Mutating a minibinder against a bacterial acyl-CoA transferase

The target was a bacterial acyl-CoA transferase, with this sequence: MSQRENAIGAVFAVLGQLSLVTMVKRNAALPERIADHAMAILRDGEMGEPEVSLSPLTYHWQHQVAIELFVADPDAAARDSRMDGLLTELASLIEADRTLAGVVEYAEIGQPKFDELAPEGTSGIKACLLPVVLHYSSSGPLN

The starting minibinder had this sequence: VSLDDWSPEEREAFRAFISALRYAYQAERRGDLDPELRRRAEEKYEAYRRAADERQARRARRQ

The predicted pose of the binder on its target:
């Protein structure tokens, strides 16, 4: 299994530990029912351009994945509280072990980007995009 | 760490997706399972995905 796949799988496993999430998917389409879900969708993202070192030849990746978080609830305070809880728990899990069980050199949580452009009074869904950068190395671009 | 600047296309597509999702959710809460609202939300999600992938591809090449 490639180091890329191992790194993505490690993030997916962390998302599976979130007590406040009801669904965790990878690169998936939306579920059939939206109501009463807290969903996390992991996007594989882009590996980017590696930093290459020699002696030995080593590819150092700064691979950005994206975590899409959605909370559906009619109560605005409950939506806000559950989203904050998801982000707090995720941060705590990664801060407790930034190597993601030794799979990556370290993981960085980026700044969450919220849906700031939703009209007031039209609600039910709170959304957040959270970038995560995975630092890992490989002996080649595909392994 | 600041990891992205959304493109205008990506931001507009995300807004359209969330709006479509909200309409589908509100209909679902009323017991009105409208497959057209759902399909529209999925179409907007795919458009947002495409824009986000394009932004990430451009960012990766600029490194």
């Amino acid at each position: 299994m490639s180091q890329r796949e191992n790194a993505i799988g490690a993030v997916f496993a962390v998302l599976g530990q979130l007590s406040l999430v009801t669904m965790v998917k990878r690169n998936a389409a939306l579920p059939e029912r939206i109501a009463d879900h807290a969903m996390a969708i992991l996007r594989d993202g882009e590996m980017g351009e590696p930093e290459v070192s020699l002696s030995p030849l080593t590819y150092h990746w700064q691979h950005q994945v994206a975590i899409e978080l959605f909370v559906a609830d009619p109560d605005a305070a409950a939506r806000d509280s559950r989203m904050d809880g998801l982000l707090t728990e995720l941060a705590s899990l990664i801060e407790a072990d930034r190597t993601l069980a030794g799979v990556v050199e370290y993981a960085e949580i980026g700044q969450p980007k919220f849906d700031e452009l939703a009209p007031e009074g039209t609600s039910g869904i709170k959304a957040c995009l959270l970038p995560v950068v995975l630092h890992y190395s490989s002996s080649g671009p595909l392994n | 760490v600041s990891l992205d600047d959304w493109s205008p296309e990506e931001r507009e597509a995300f807004r359209a997706f969330i709006s479509a999702l909200r309409y589908a959710y509100q209909a679902e809460r009323r017991g009105d399972l409208d497959p057209e609202l759902r399909r529209r939300a999925e179409e907007k999600y795919e458009a947002y995905r495409r824009a986000a992938d394009e932004r990430q591809a451009r960012r990766a090449r600029r490194q």

Every structure here was modelled, and every effect on binding was predicted from those models rather than measured.

1. The first design carried the binder mutations Trp6→Gln + Ile18→Tyr + Tyr25→Val + Ala57→His. On the target, Trp6 had touched Lys113 and Leu129, Ile18 had touched Phe70 and Ala127, Tyr25 had nestled among Ile34, Ala72, Ile125 and their neighbours, and Ala57 had grazed Glu46. Together, the mutations probably impaired binding severely. No reliable pose emerged, though removing two aromatic anchors could have been costly. The starting binder remained the parent sequence, the best so far and the basis for further mutations.

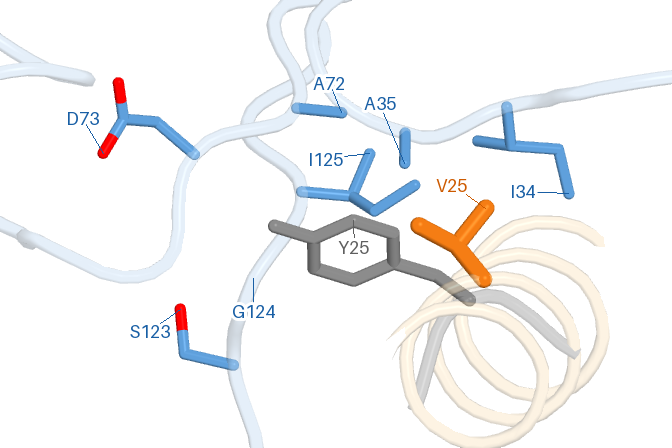
Tyr25→Val overlaid on the parent's pose, with the old side chain gray, the new one orange, and target residues including Ile34, Ala72 and Ile125 blue. Only one of the repeated predictions is pictured each time, with dashes for its possible hydrogen bonds; the text counts only contacts that most of the models share.

2. Next came Phe17→His + Glu28→Gln, both in the binder's first helix. Phe17 had rested against the target's Leu30 and Phe70, while Glu28 had formed a salt bridge with target Arg33 and hydrogen bonds to the backbone of Ile34 and Ala35. Our model suggested that the pair greatly hindered recognition of the target. The binder could not be placed with confidence, but polar histidine may have suited that hydrophobic patch poorly.

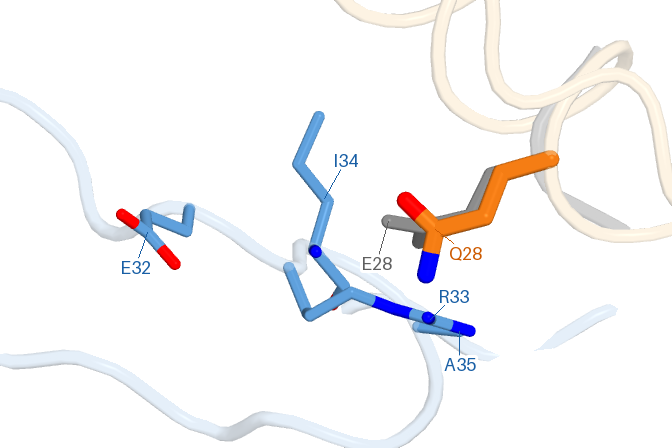
Glu28→Gln overlaid on the parent's pose, beside target Glu32 through Ala35.

3. This design combined Arg22→Gly + Glu28→Asn + Glu42→Gln + Gln56→Glu. On the target, Arg22 had hydrogen-bonded to the Ile125 backbone, Glu28 had paired with Arg33, and the second-helix residues Glu42 and Gln56 had touched Leu30 and Glu46, respectively. Judged against the parent sequence, the variant's predicted hold was much firmer, and it became the new parent. Asn28 kept a hydrogen bond to the target backbone at Ile34, Gln42 made one at Leu30, and Gly22 and Glu56 made little contact. Elsewhere, Val1 gained a backbone hydrogen bond with target Gln111, Ile18 reached target Ile125, and Tyr25 bonded to target Asp36, although Tyr48 left target Glu68. The binder may have settled better as a whole, and no single mutation could be credited.

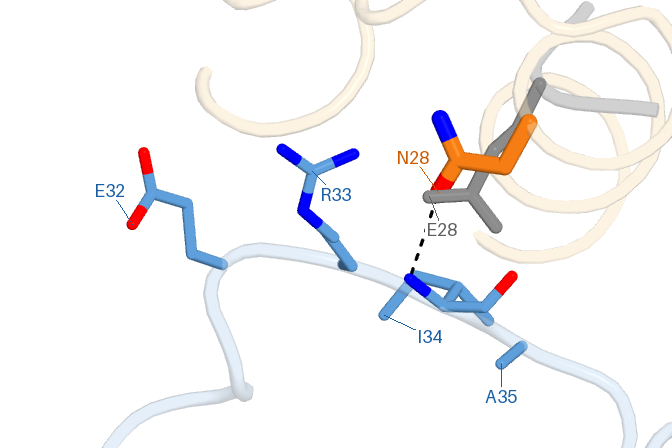
Glu28→Asn beside target Glu32, Arg33, Ile34 and Ala35.

4. Then came Leu3→Gly + Tyr25→Trp + Gln42→Met + Arg59→Asn. On the target side, Leu3 had covered Lys113, Leu129 and Pro131, Tyr25 had bonded to Asp36 and the Asp73 backbone, Gln42 had bonded to the Leu30 backbone, and Arg59 had touched Gln64. The result was predicted to be a far looser binder than the parent sequence. Trp25 and Met42 still touched the target, but without those hydrogen bonds. Gly3 and Asn59 offered almost nothing, and Val1 lost its bond to target Gln111, so the damage was plausibly spread over several sites.

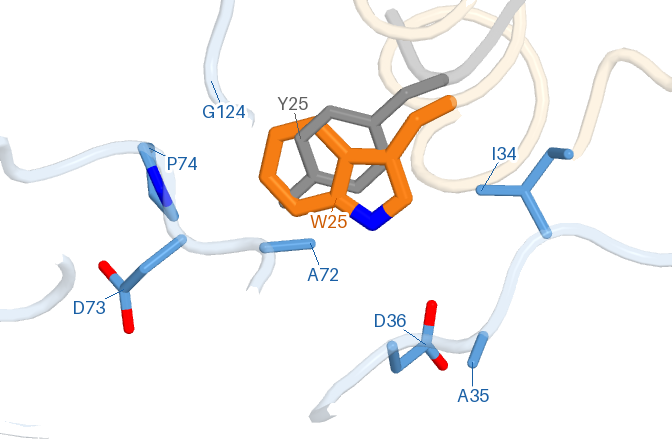
Tyr25→Trp among target residues including Ile34, Asp36 and Asp73.

5. The next mutations were Phe14→Tyr + Arg15→Glu + Asn28→His + Tyr45→Gln. Phe14 had lain against target Asp115, Ala127 and Leu129, and Arg15 against target Leu117. Asn28 had bonded to the target's Ile34 backbone, and Tyr45 to its Arg43 and Glu68. Once these changes were made, the binder was expected to grip far more loosely than the parent sequence. Without a trustworthy pose, the contacts could not explain why.

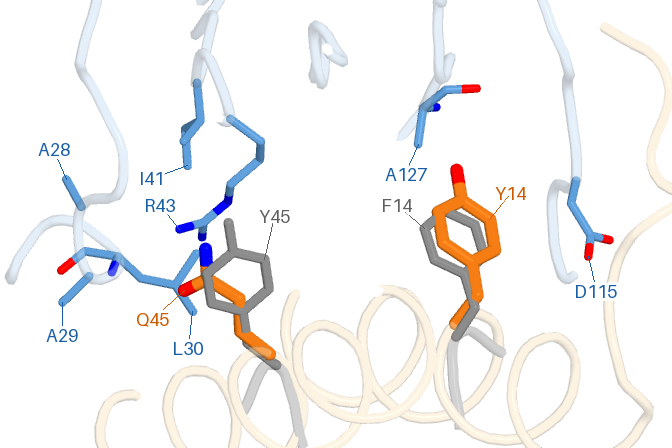
Tyr45→Gln and Phe14→Tyr overlaid on the parent's pose, with target residues including Leu30, Arg43 and Asp115.

6. Arg38→Met + Gln42→Trp + Arg59→Gln + Gln63→Lys altered the binder's second helix and tail. Arg38 and Gln42 had hydrogen-bonded to the target backbone around Leu30, Arg59 had touched target Gln64, and Gln63 had only skimmed the surface. These mutations probably made no real difference to binding, and they were not kept. Met38 and Trp42 spread along the target loop from Ala28 to Ile34, while Gln59 and Lys63 had little contact. Broader packing may have offset the lost hydrogen bonds.

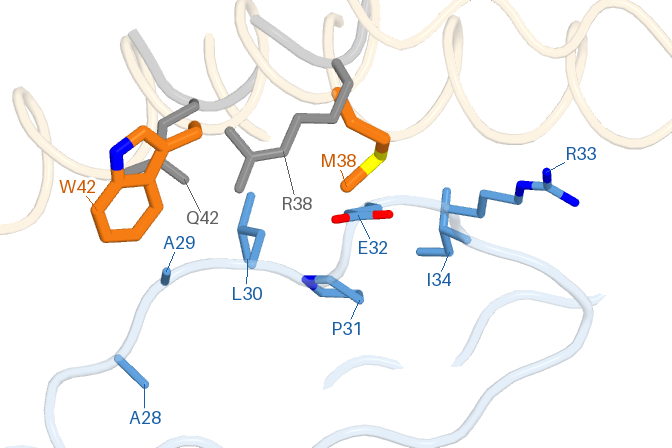
Arg38→Met and Gln42→Trp along target Ala28 through Ile34.

7. Ile18→Leu + Arg29→Leu changed the first helix. Ile18 had sat against target Phe70 and Ile125, while Arg29 had touched target Pro74 and formed a salt bridge with Asp36. Our model suggested that this pair strongly hindered recognition. Leu18 met target Ala127 instead of its former partners, and Leu29 only brushed target Asp36. Moving the side-chain branch at position 18 may have spoiled the fit, although the loss of arginine could also have contributed.

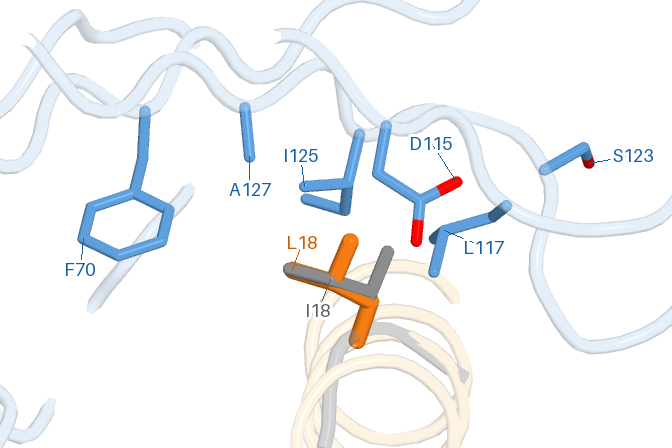
Ile18→Leu near target residues including Phe70, Ile125 and Ala127.

8. The next design was Ser2→Glu + Arg38→Thr. Ser2, in the binder's opening loop, had touched target Gln111, and Arg38 had bonded to the target backbone at Leu30 and Pro31. Set against the parent sequence, the variant's modelled hold was firmer, and both mutations were carried forward. Glu2 still touched Gln111, while Thr38 bonded to the backbone of target Glu32. The salt bridge from Arg29 to target Asp36 disappeared, so it was apparently dispensable. A short hydroxyl side chain may have held the target loop with less loss of flexibility than arginine, but neither mutation was tested alone.

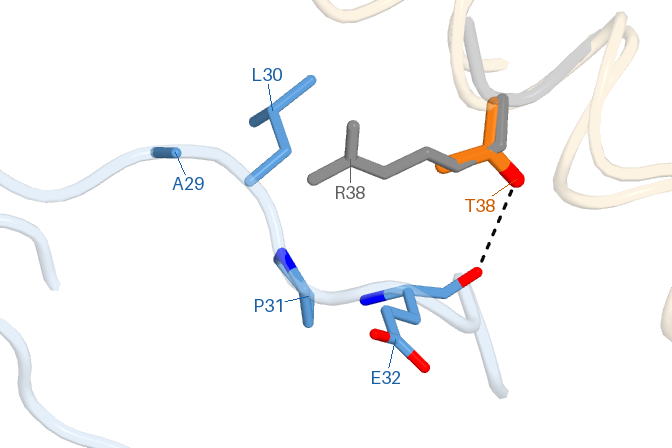
Arg38→Thr beside target Ala29 through Glu32.

9. Val1→Met + Ile18→Leu followed. Val1 had fitted against the target's Glu108, Gly110, Pro131 and Val133, pairing backbones with Gln111, and Ile18 had spanned target Phe70 and Ile125. This design was computed to be a much looser binder than the parent sequence. Met1 retained only Val133, and Leu18 exchanged Ile125 for target Asp115, Glu116 and Ala127. Both original residues branched close to the backbone, a compact shape that these sites may have preferred.

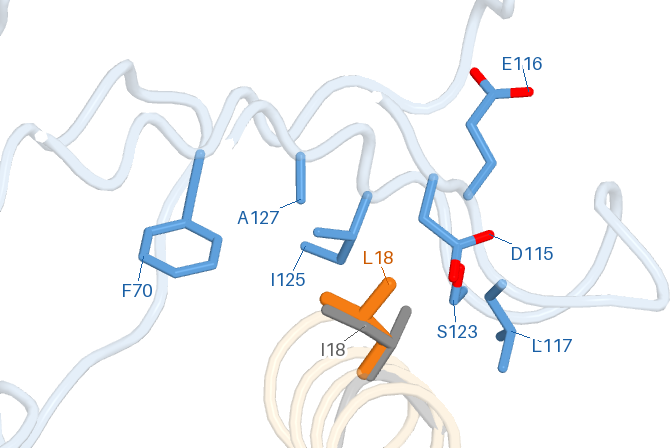
Ile18→Leu with target residues including Phe70, Asp115, Glu116 and Ile125.

10. Leu3→Ala + Leu33→Val + Arg59→Ala + Gln63→Ala shortened four side chains. On the target, Leu3 had contacted Lys113, Leu129 and Pro131, Leu33 had touched Arg33, Arg59 had touched Gln64, and Gln63 had bonded to the Gln62 backbone. Once trimmed, the binder was predicted to grip much more loosely than the parent sequence. Val33, between the helices, kept its contact, but none of the new alanines held one. Val1 also lost its bond to target Gln111, as in the Gly3 design, suggesting that Leu3 helped to seat the opening loop.

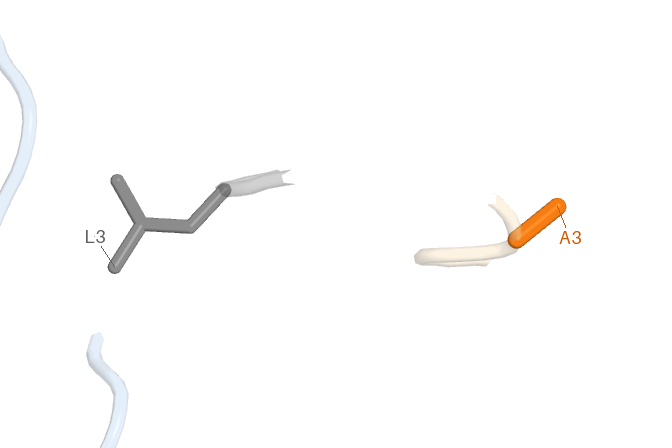
Leu3→Ala, with the parent binder overlaid on the new pose and no target residue near enough to draw.

11. In Val1→Met + Arg40→Val, the first mutation replaced the valine lodged by target Pro131 and Val133, and the second replaced a helical arginine with no lasting target contact. The pair probably impaired binding substantially. Met1 touched target Glu108, Ile109, Gly110 and Val133 but lost Pro131 and the Gln111 backbone bond, while Val40 stayed off the interface. That pointed toward methionine, although valine's poor helix-forming tendency could also have mattered.

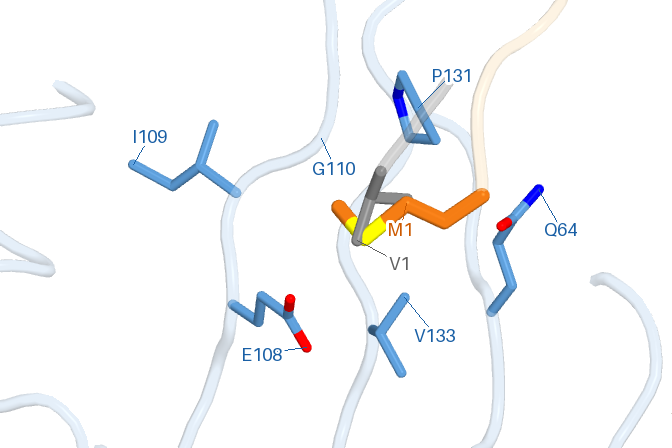
Val1→Met near target residues including Glu108, Pro131 and Val133.

12. Next was Val1→Gln + Phe14→Tyr + Ile18→Leu + Gln63→His. Val1 and Gln63 had bonded to the target backbone at Gln111 and Gln62, Phe14 had touched target Asp115, and Ile18 had touched target Phe70 and Ile125. Our model suggested that recognition suffered greatly. Gln1 and His63 scarcely reached the target. Tyr14 added target Leu129, but Leu18 again left Ile125, and Tyr25 lost its bond to target Asp73. A new salt bridge from Arg15 to target Asp115 apparently could not compensate.

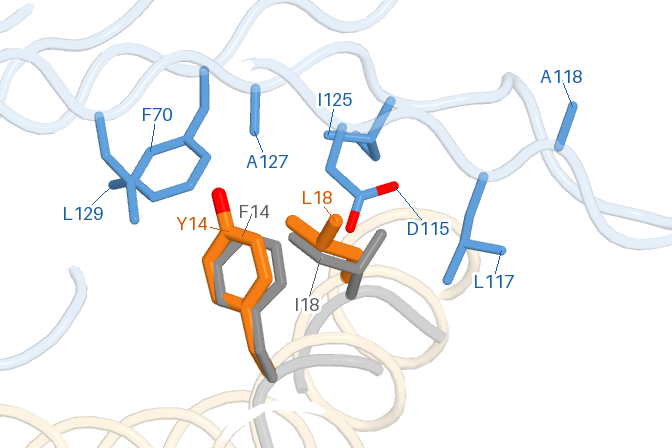
Ile18→Leu and Phe14→Tyr with target residues including Phe70, Asp115 and Leu129.

13. Val1→Met + Tyr25→Met replaced two well-connected residues. Val1 had paired with the target's Gln111 backbone, and Tyr25 had lain between target Ile34, Ala72 and Ile125 while bonding to Asp36 and Asp73. Compared with the parent sequence, the variant's predicted hold was far looser. Met1 made no stable contact, and Met25 kept some packing but lost both hydrogen bonds, along with target Gly124 and Ile125. A flexible thioether was probably a poor substitute for a ring bearing a hydroxyl, though the two mutations' effects were not separated.

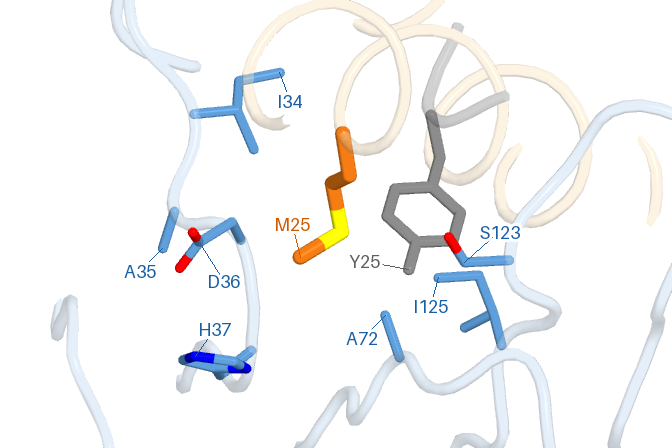
Tyr25→Met among target residues including Ile34, Asp36 and Ala72.

14. Then came Arg29→Tyr + Gln42→Glu. Arg29 had leaned on target Pro74, and Gln42 had touched target Ala29 and bonded to the Leu30 backbone. The resulting design was modelled as a much looser binder than the parent sequence. Tyr29 still met Pro74, whereas Glu42 only grazed Leu30. Glutamate lacks glutamine's hydrogen-bond donor, which could explain the missing bond, but the contacts did not establish which mutation caused so large a decline.

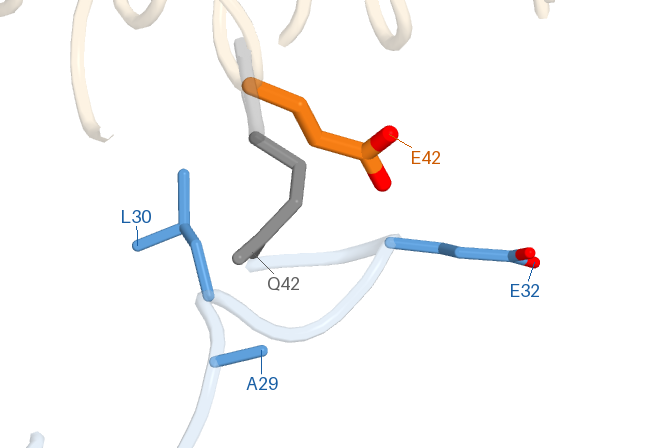
Gln42→Glu beside target Ala29, Leu30 and Glu32.

15. This design carried Glu2→Gly + Ile18→Leu + Glu56→Phe + Arg59→Glu. On the target, Glu2 had touched Gln111, Ile18 had met Phe70 and Ile125, Glu56 had hovered near Glu46, and Arg59 had touched Gln64. With these mutations made, the binder was expected to grip far more loosely than the parent sequence. Phe56 settled against Glu46, but Gly2 and Glu59 lost contact, and Leu18 again shifted away from Ile125. Val1 and Tyr25 also lost hydrogen bonds, suggesting that the disturbance spread to the main anchors.

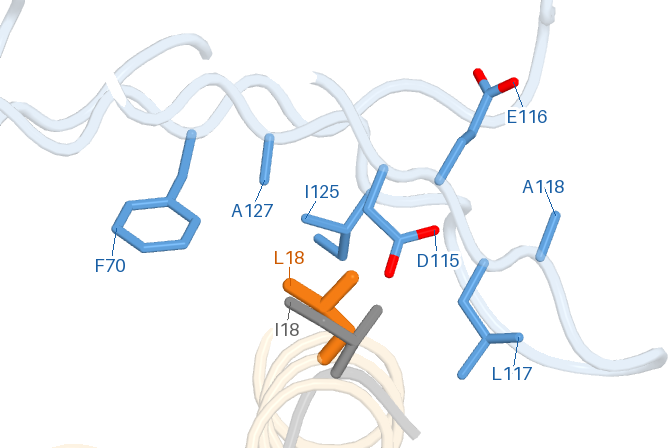
Ile18→Leu with target residues including Phe70, Leu117 and Ala127.

16. Trp6→Glu + Ala57→Arg introduced two charges. Trp6, in the opening loop, had covered target Lys113, Leu117 and Leu129, while Ala57 had just brushed target Glu46. The pair probably weakened binding greatly. Glu6 formed a salt bridge with Lys113 but abandoned both leucines, and Arg57 remained marginal. An ion pair was likely poor compensation for the hydrophobic surface that tryptophan had buried.

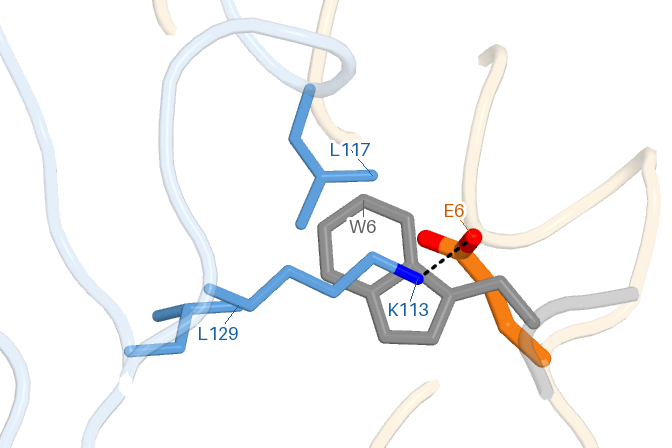
Trp6→Glu beside target Lys113, Leu117 and Leu129.

17. Gln42→Glu + Arg49→Glu made the second helix more acidic. Gln42 had bonded to the target's Leu30 backbone, and Arg49 had paired with target Glu68 while sitting near the like charge of target Arg43. Our model suggested that recognition was essentially unaffected, and the parent sequence stayed. Glu42 lay against target Ala29 and Leu30, Glu49 hardly reached Arg43, and Tyr48 gained a bond to Glu68. Relief of repulsion may have balanced the lost bonds. Glutamate at position 42 was evidently tolerable in this setting.

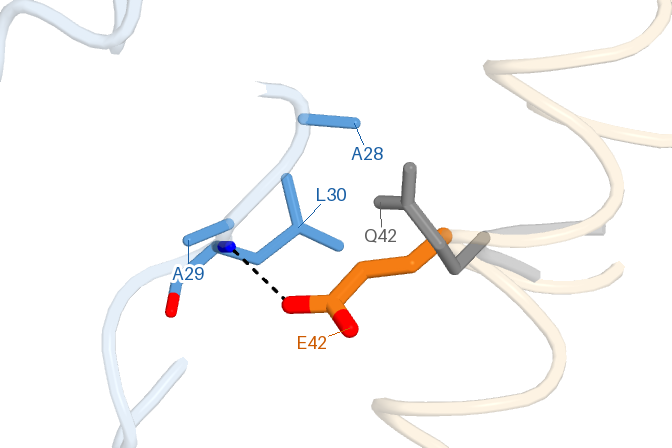
Gln42→Glu beside target Ala28, Ala29 and Leu30.

18. Ile18→Phe + Arg49→Glu replaced the isoleucine against target Phe70 and Ile125 and the arginine near target Arg43 and Glu68. Judged against the parent sequence, the variant's computed hold was far looser. No dependable pose was found. Since Glu49 had been tolerated in the previous design, albeit with a different partner, crowding by phenylalanine was the likelier cause.

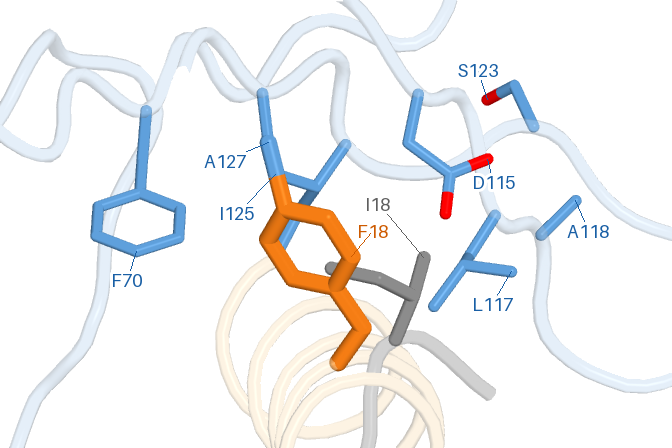
Ile18→Phe overlaid on the parent's pose, with target residues including Phe70, Ile125 and Ala127.

Design 8 was the best overall, and was predicted to bind far better than the starting binder, with a confidently modelled interface. It carried Ser2→Glu + Arg22→Gly + Glu28→Asn + Arg38→Thr + Glu42→Gln + Gln56→Glu.

Its sequence was: VELDDWSPEEREAFRAFISALGYAYQANRRGDLDPELTRRAQEKYEAYRRAADEREARRARRQ

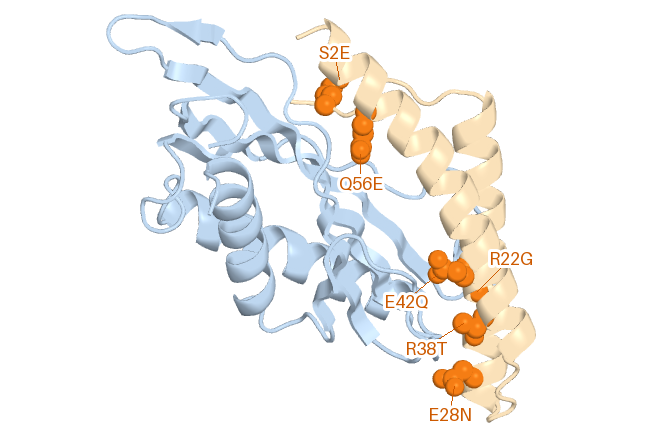
The whole final complex, with the target pale blue, the binder pale orange, and side chains that differ from the start as orange spheres.

For this target, the predictions favored closely fitted hydrophobic anchors. In the binder's opening loop, they favored compact Val1, pairing backbones with target Gln111, and bulky Leu3 and Trp6 over the target surface around Leu129. In the first helix, they favored isoleucine at position 18 against target Phe70 and Ile125, flanked by Phe17 and Leu21, and tyrosine at position 25 for both ring packing and hydrogen bonds. Along the target loop from Leu30 to Ile34, they favored neutral polar residues that bonded to backbone, namely Asn28, Thr38 and Gln42, although larger nonpolar residues at 38 and 42 were tolerated in one design.

The predictions disfavored designs that lengthened the side chain at binder position 1, shrank position 3, put an acid at 6, placed leucine or an aromatic ring at 18, or replaced Tyr25. New salt bridges did not rescue designs that disturbed these anchors. Because mutations always came in groups, each preference remained an inference, best supported where the pattern recurred, at positions 1, 18 and 25.